Student: Which surface does the binder cover on this C4-type zinc ribbon domain-containing protein from Gemmatimonadetes?

The target is: MDQQLELLLEIQDLRMQRRGLTDGTLTDLEAEVFDIKIEDAIRSLDEKVEQLAQKLTRGIRERYRRIADKAPRVVAPVINGICYGCFVAVSTARASEADRNLRVESCEYCGCFLYHVG

The starting 92-residue minibinder is: SSLIKERFLELGNETIKLFEKRIKEGDPKSKKTKKIKKALKKIKERVKQIEETDDLEKLKKYKQQIAFLGYMSLGPDDPELKKIFIKYGNVV

In silico complex, binder last:
Amino acid sequence: MDQQLELLLEIQDLRMQRRGLTDGTLTDLEAEVFDIKIEDAIRSLDEKVEQLAQKLTRGIRERYRRIADKAPRVVAPVINGICYGCFVAVSTARASEADRNLRVESCEYCGCFLYHVG
Amino acid sequence: SSLIKERFLELGNETIKLFEKRIKEGDPKSKKTKKIKKALKKIKERVKQIEETDDLEKLKKYKQQIAFLGYMSLGPDDPELKKIFIKYGNVV
Repeated sequence: MDQQLELLLEIQDLRMQRRGLTDGTLTDLEAEVFDIKIEDAIRSLDEKVEQLAQKLTRGIRERYRRIADKAPRVVAPVINGICYGCFVAVSTARASEADRNLRVESCEYCGCFLYHVG
Repeated sequence: SSLIKERFLELGNETIKLFEKRIKEGDPKSKKTKKIKKALKKIKERVKQIEETDDLEKLKKYKQQIAFLGYMSLGPDDPELKKIFIKYGNVV
């Protein structure tokens, strides 16, 4: 897997964690396991996301920030040739398994970075 | 949804294996090891819940709760935890 794509996937996971702190996904868990303040958890996640974003190359980081400003999802899975960011089929030329996830790709329709799952 | 359920079960089972490894490596009397043991119990409960449902929103919720338990217990920089979530977690 391309190292820049790996950074983007890690960022995507942390952004999903951050959203879970405010949308009710994690609220019943916090009372049971951890004595933490939500604000401190959010700050920690935001700091880590920024650290990872600084490891992106300039061109990829600029693209990441434009997507991240507008949407919660910056990386979309590709399942059976379909981008799950916008549900439009990806190009047949990009369906090759030999080079899947070996370079940073973007969806031609929605602009999300692509992660090929199957 | 069977691909998503399979990936989230693998995520859960690999996280359990990692937590068991960290407990074996850790000082059994430390606050960190006790916290890992408590979180492991909750992770096992979520894996069982994943096994028992095909509801996509519940699958997402339980996977996200496992990820949070992992992150809060092992820290943001645990390289083995990161590999598990990158490999199995980004399918929705």

Tutor: It covers a mostly helical surface, along with nearby loops and the target's C-terminal end. Structures here are computed rather than measured, as is every verdict on binding.

Student: Binder Asn90, in the last loop, rests against target Leu9 and Tyr115. Does isoleucine in its place affect binding?

Tutor: It seems to: predicted binding weakens, so the starting design remains the current lead. Isoleucine trades those neighbours for target Pro77 and Val117. A polar amide may suit the original spot better than a branched hydrocarbon.

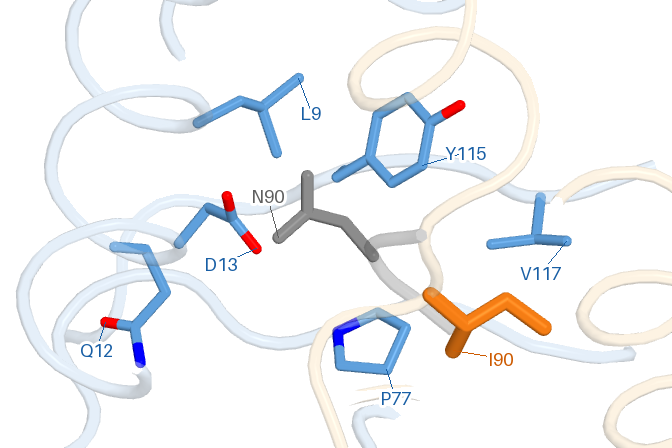
Isoleucine in place of Asn90 (old side chain gray, new orange), with target residues including Leu9, Pro77, Tyr115 and Val117 in blue. The close-ups each come from a single predicted structure, whose polar contacts are dashed; the description keeps to bonds found in a majority of the models.

Student: Where does a variant with tyrosine in place of Arg7 and isoleucine in place of Phe85 stand? The arginine grazes target Tyr115 and Val117, the phenylalanine target Asp13.

Tutor: Ahead in predicted binding, and it becomes the current lead. Tyr7 settles against target Val117, and Ile85 against Asp13. Closer packing may explain the gain, but neither substitution can be credited alone.

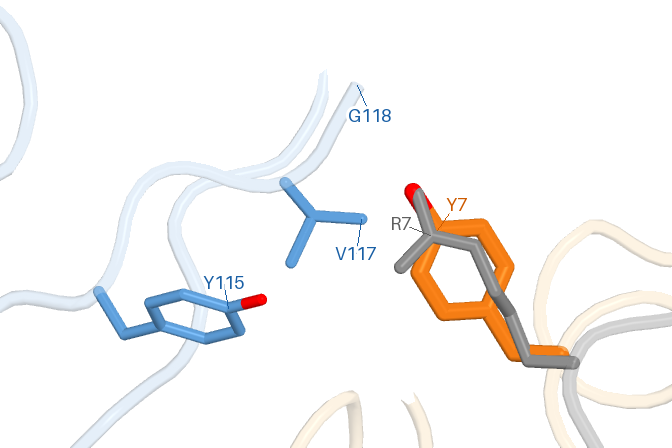
Tyrosine in place of Arg7, with target Tyr115, Val117 and Gly118.

Student: How is recognition affected by arginine in place of Leu69, with leucine in place of Val91? Leu69 contacts target Leu29, Val33 and Phe34; Val91 contacts target Val117.

Tutor: Predicted recognition is essentially the same, and neither is kept. Leu91 still meets Val117, while Arg69 only brushes target Glu32. The contacts don't explain why losing that hydrophobic packing is tolerated.

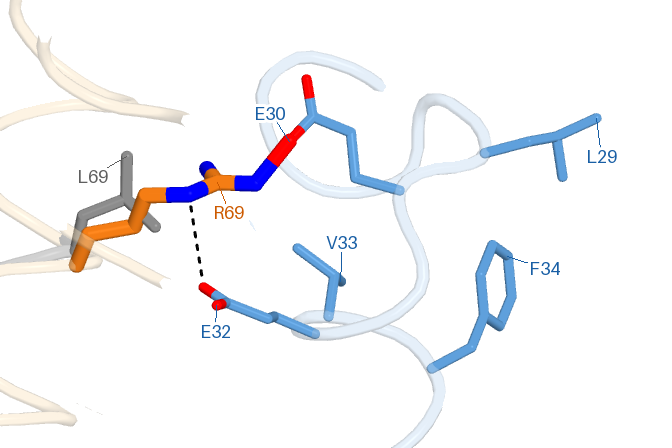
Arginine in place of Leu69, with target Leu29, Glu32, Val33 and Phe34.

Student: Binder Met72 lies against target Phe34 and Ile36. Is binding lost with isoleucine there?

Tutor: No, it's predicted to be preserved, though methionine stays. Isoleucine reaches the same partners, so either hydrophobic shape seems to serve.

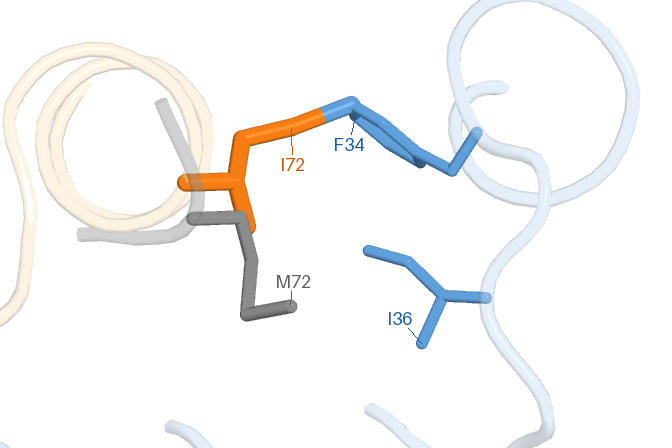
Isoleucine in place of Met72, with target Phe34 and Ile36.

Student: Is tyrosine in place of Leu3 worth it, together with tryptophan in place of Tyr71? Leu3 touches target Ile79, and Tyr71 touches target Leu14, Gln17 and Leu45.

Tutor: Not for binding; no change is expected, and both are set aside. Tyr3 finds no lasting partner. Trp71 retains target Leu14 and Leu45, which suggests another aromatic ring can cover them.

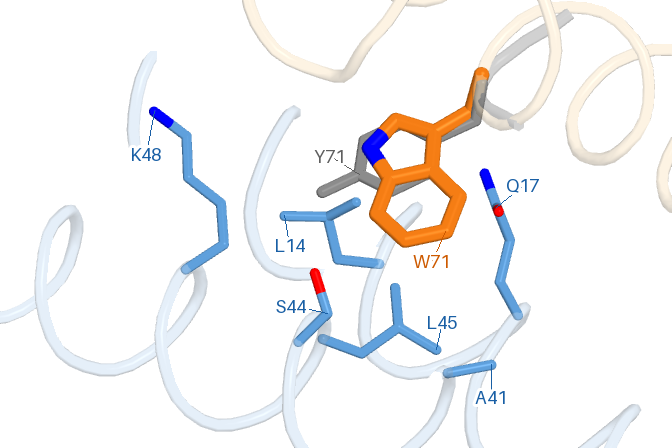
Tryptophan in place of Tyr71, with target Leu14, Gln17, Ser44 and Leu45.

Student: Binder Phe68, on the third helix, sits among target Gln17, Leu21, Leu26, Leu29, Glu30 and Phe34. Does valine in its place weaken the interaction?

Tutor: Yes, the predicted interaction is far weaker, so phenylalanine stays. Valine reaches only Gln17 and Leu26, probably leaving much of this hydrophobic pocket empty.

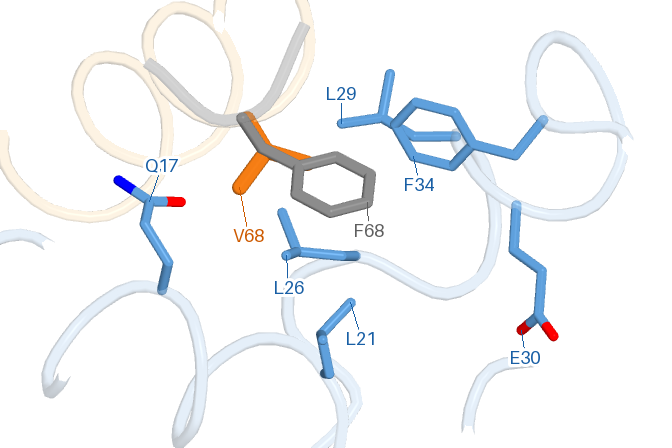
Valine in place of Phe68, with target Gln17, Leu21, Leu26, Leu29 and Phe34.

Student: Tell me whether asparagine in place of Gln64 affects binding. The glutamine touches target Met16 and Thr25 and hydrogen-bonds to the Met16 backbone.

Tutor: It seems to: predicted binding improves, making this the current lead. Asn64 nestles against target Met16 and Gln17 and hydrogen-bonds to the backbone of both. Being one carbon shorter probably positions the amide better. Binder Tyr71 also gains hydrogen bonds to target Ser44.

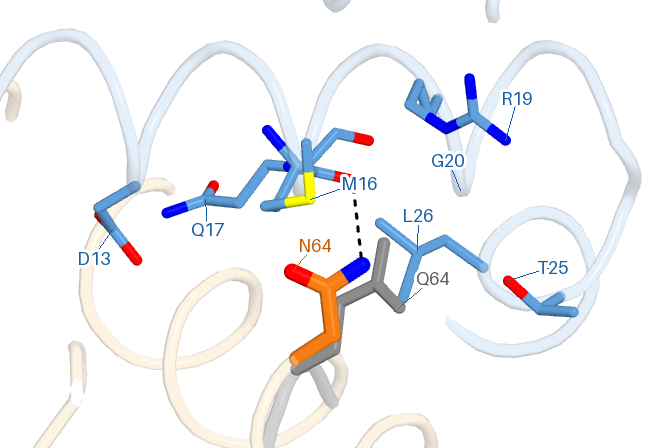
Asparagine in place of Gln64, with target Met16, Gln17 and Thr25.

Student: Where does tyrosine in place of Pro76, with lysine in place of Asn90, leave us? The proline contacts target Lys48, the asparagine target Leu9 and Tyr115.

Tutor: Behind the current lead in predicted binding, so both are dropped. Lys90 keeps the same neighbours and Tyr76 adds target Leu14 and Leu45, while binder Asn64 loses its hydrogen bond to the Gln17 backbone. Either substitution could be responsible, though this again fits a preference for asparagine at 90.

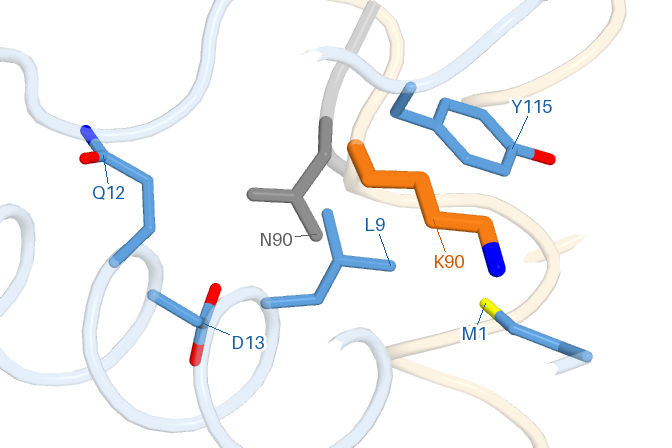
Lysine in place of Asn90, with target Leu9, Gln12, Asp13 and Tyr115.

Student: Binder Arg46 only skims target Leu29. What does lysine in its place do for recognition?

Tutor: Recognition looks unchanged in the prediction, and arginine stays. Lysine keeps the charge and is just as marginal a contact.

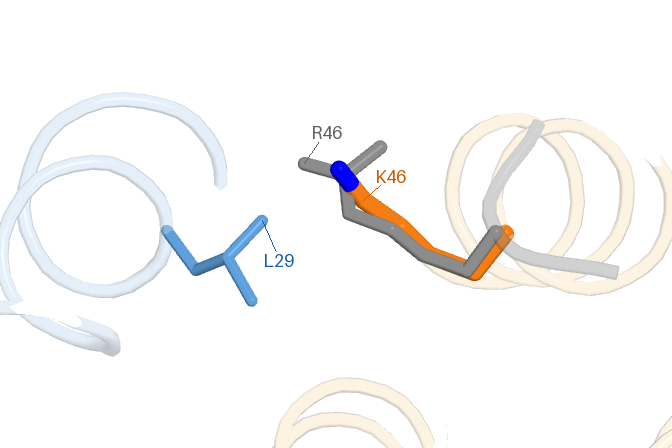
Lysine in place of Arg46, with target Leu29.

Student: Is binding lost with asparagine in place of Ile85, which leans on target Asp13?

Tutor: No, predicted binding holds, and the current lead stands. Asparagine leans on Asp13 too, so this contact apparently needn't be hydrophobic.

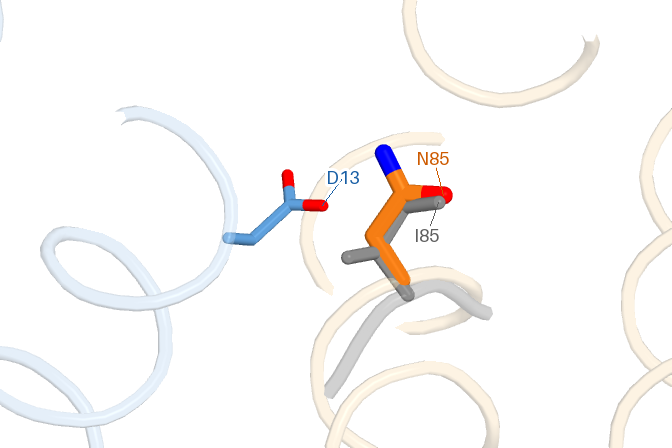
Asparagine in place of Ile85, with target Asp13.

Student: What about valine in place of Leu3, the neighbour of target Ile79? Worth it?

Tutor: Not for binding, which is expected to stay level, so leucine remains. Valine gives up Ile79 and just grazes target Val117. As the tyrosine variant also suggests, the Ile79 contact seems dispensable.

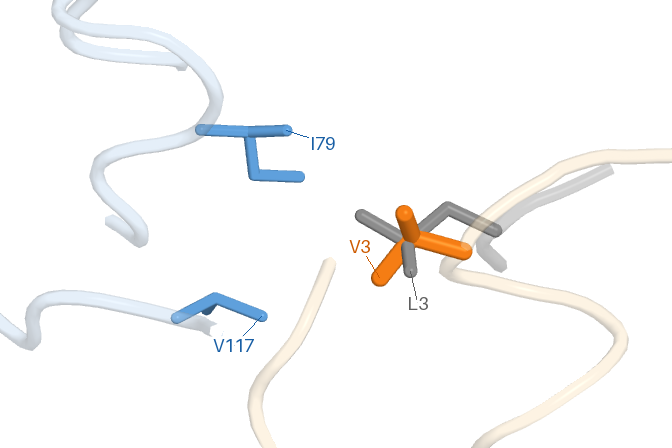
Valine in place of Leu3, with target Ile79 and Val117.

Student: Binder Val91 touches target Val117. Does arginine in its place weaken the interaction?

Tutor: No, the modelled interaction is essentially unaffected, and valine stays. Arginine keeps Val117 and hydrogen-bonds to target Tyr115. Near the chain's end, that bond may gain little over bonding to water.

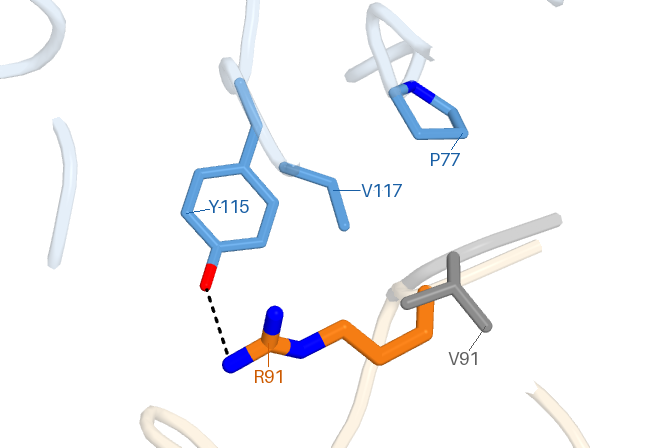
Arginine in place of Val91, with target Pro77, Tyr115 and Val117.

Student: Does tryptophan in place of Ile85, beside target Asp13, affect binding?

Tutor: It doesn't appear to in the prediction, so isoleucine remains. The ring extends to target Leu14 as well, without benefit. This position seems tolerant of both size and polarity.

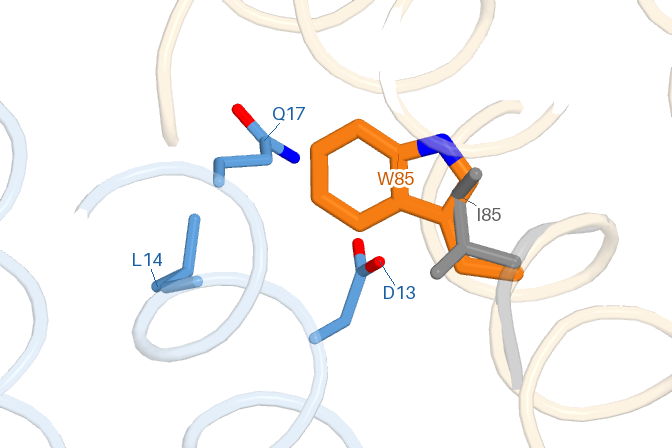
Tryptophan in place of Ile85, with target Asp13, Leu14 and Gln17.

Student: Where does glutamate in place of Tyr71, with leucine in place of Val91, stand? The tyrosine covers target Leu14 and Leu45 and hydrogen-bonds to Ser44; the valine meets target Val117.

Tutor: It is predicted to fall behind the current lead, and neither is kept. Leu91 still meets Val117. Glu71 hydrogen-bonds to target Gln17, but abandons the leucines and Ser44 and brings a negative charge close to Asp13. That makes glutamate the likelier cause, although this variant doesn't isolate it.

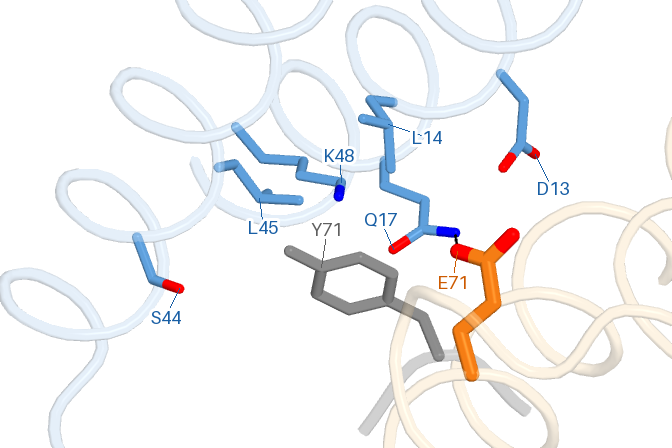
Glutamate in place of Tyr71, with target Asp13, Leu14, Gln17, Ser44 and Leu45.

Student: How does leucine in place of Phe68 affect recognition? The ring now touches target Gln17, Leu21, Leu26, Leu29, Glu30, Phe34 and Ala41.

Tutor: Predicted recognition suffers badly, so phenylalanine is retained. Leucine reaches the pocket's leucines but misses Glu30, Phe34 and Ala41, and binder Asn64 loses its hydrogen bonds to the target backbone. Taken with valine, this suggests the pocket needs the ring's size and shape as well as hydrophobicity.

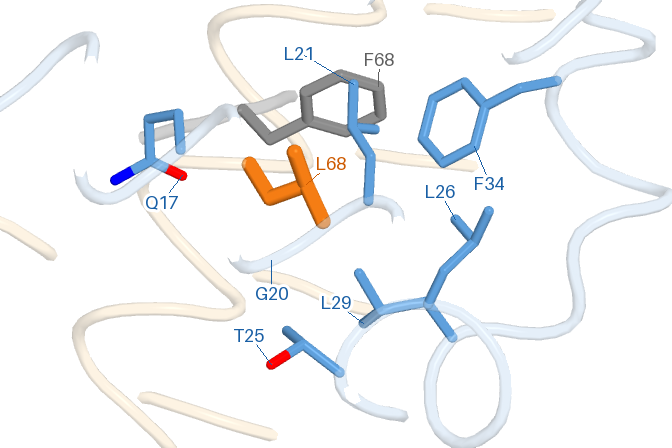
Leucine in place of Phe68, with target Gln17, Leu21, Leu26, Leu29 and Phe34.

Student: Binder Lys42, on the second helix, touches target Val33 and forms a salt bridge with Glu32. Is binding lost with tyrosine there?

Tutor: No, a gain is predicted, and this becomes the current lead. Tyr42 gives up the salt bridge and lies across target Leu29 and Val33. Covering those hydrophobic side chains is probably worth more than the charge pair.

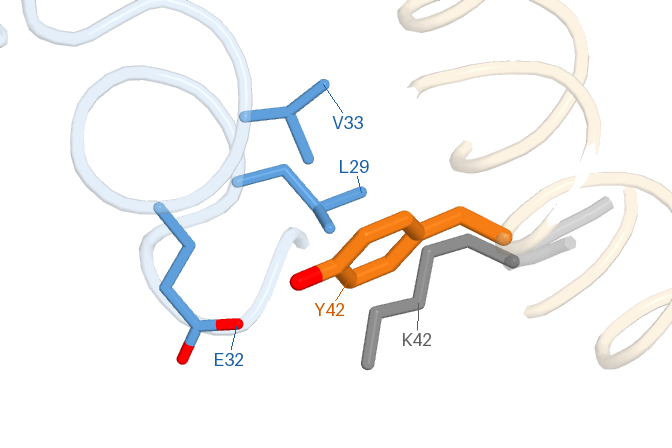
Tyrosine in place of Lys42, with target Leu29, Glu32 and Val33.

Student: Which design is best overall?

Tutor: That last variant, carrying Tyr7, Tyr42, Asn64 and Ile85. It is predicted to bind far better than the start, and its interface is modelled with confidence.

Its sequence is: SSLIKEYFLELGNETIKLFEKRIKEGDPKSKKTKKIKKALKYIKERVKQIEETDDLEKLKKYKNQIAFLGYMSLGPDDPELKKIIIKYGNVV

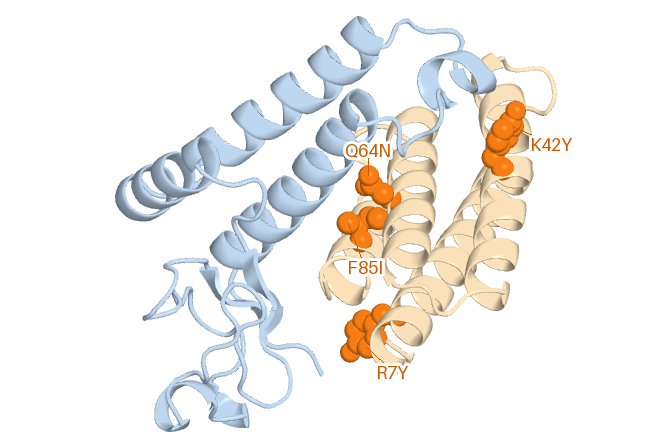
The final complex, with the target pale blue, the binder pale orange and side chains that differ from the start as orange spheres.

Student: So what does this target want from a binder?

Tutor: The predictions favor an interface built around the binder's third helix. Above all, they favor phenylalanine at 68, filling the pocket lined by target Leu21, Leu26, Leu29 and Phe34. Around it, they favor a short amide at 64 to bond with the target backbone at Met16 and Gln17, an aromatic ring at 71 over target Leu14 and Leu45, and tyrosine at 42 over target Leu29 and Val33.

Asparagine fares best of the residues tried at 90. Tyr7 and Ile85 help as a pair, though 85 accepts quite different side chains, and binder positions 3, 46, 72 and 91 tolerate the alternatives tried alone. The predictions argue against smaller aliphatic residues at 68, isoleucine at 90 and, less certainly, a negative charge at 71 near target Asp13.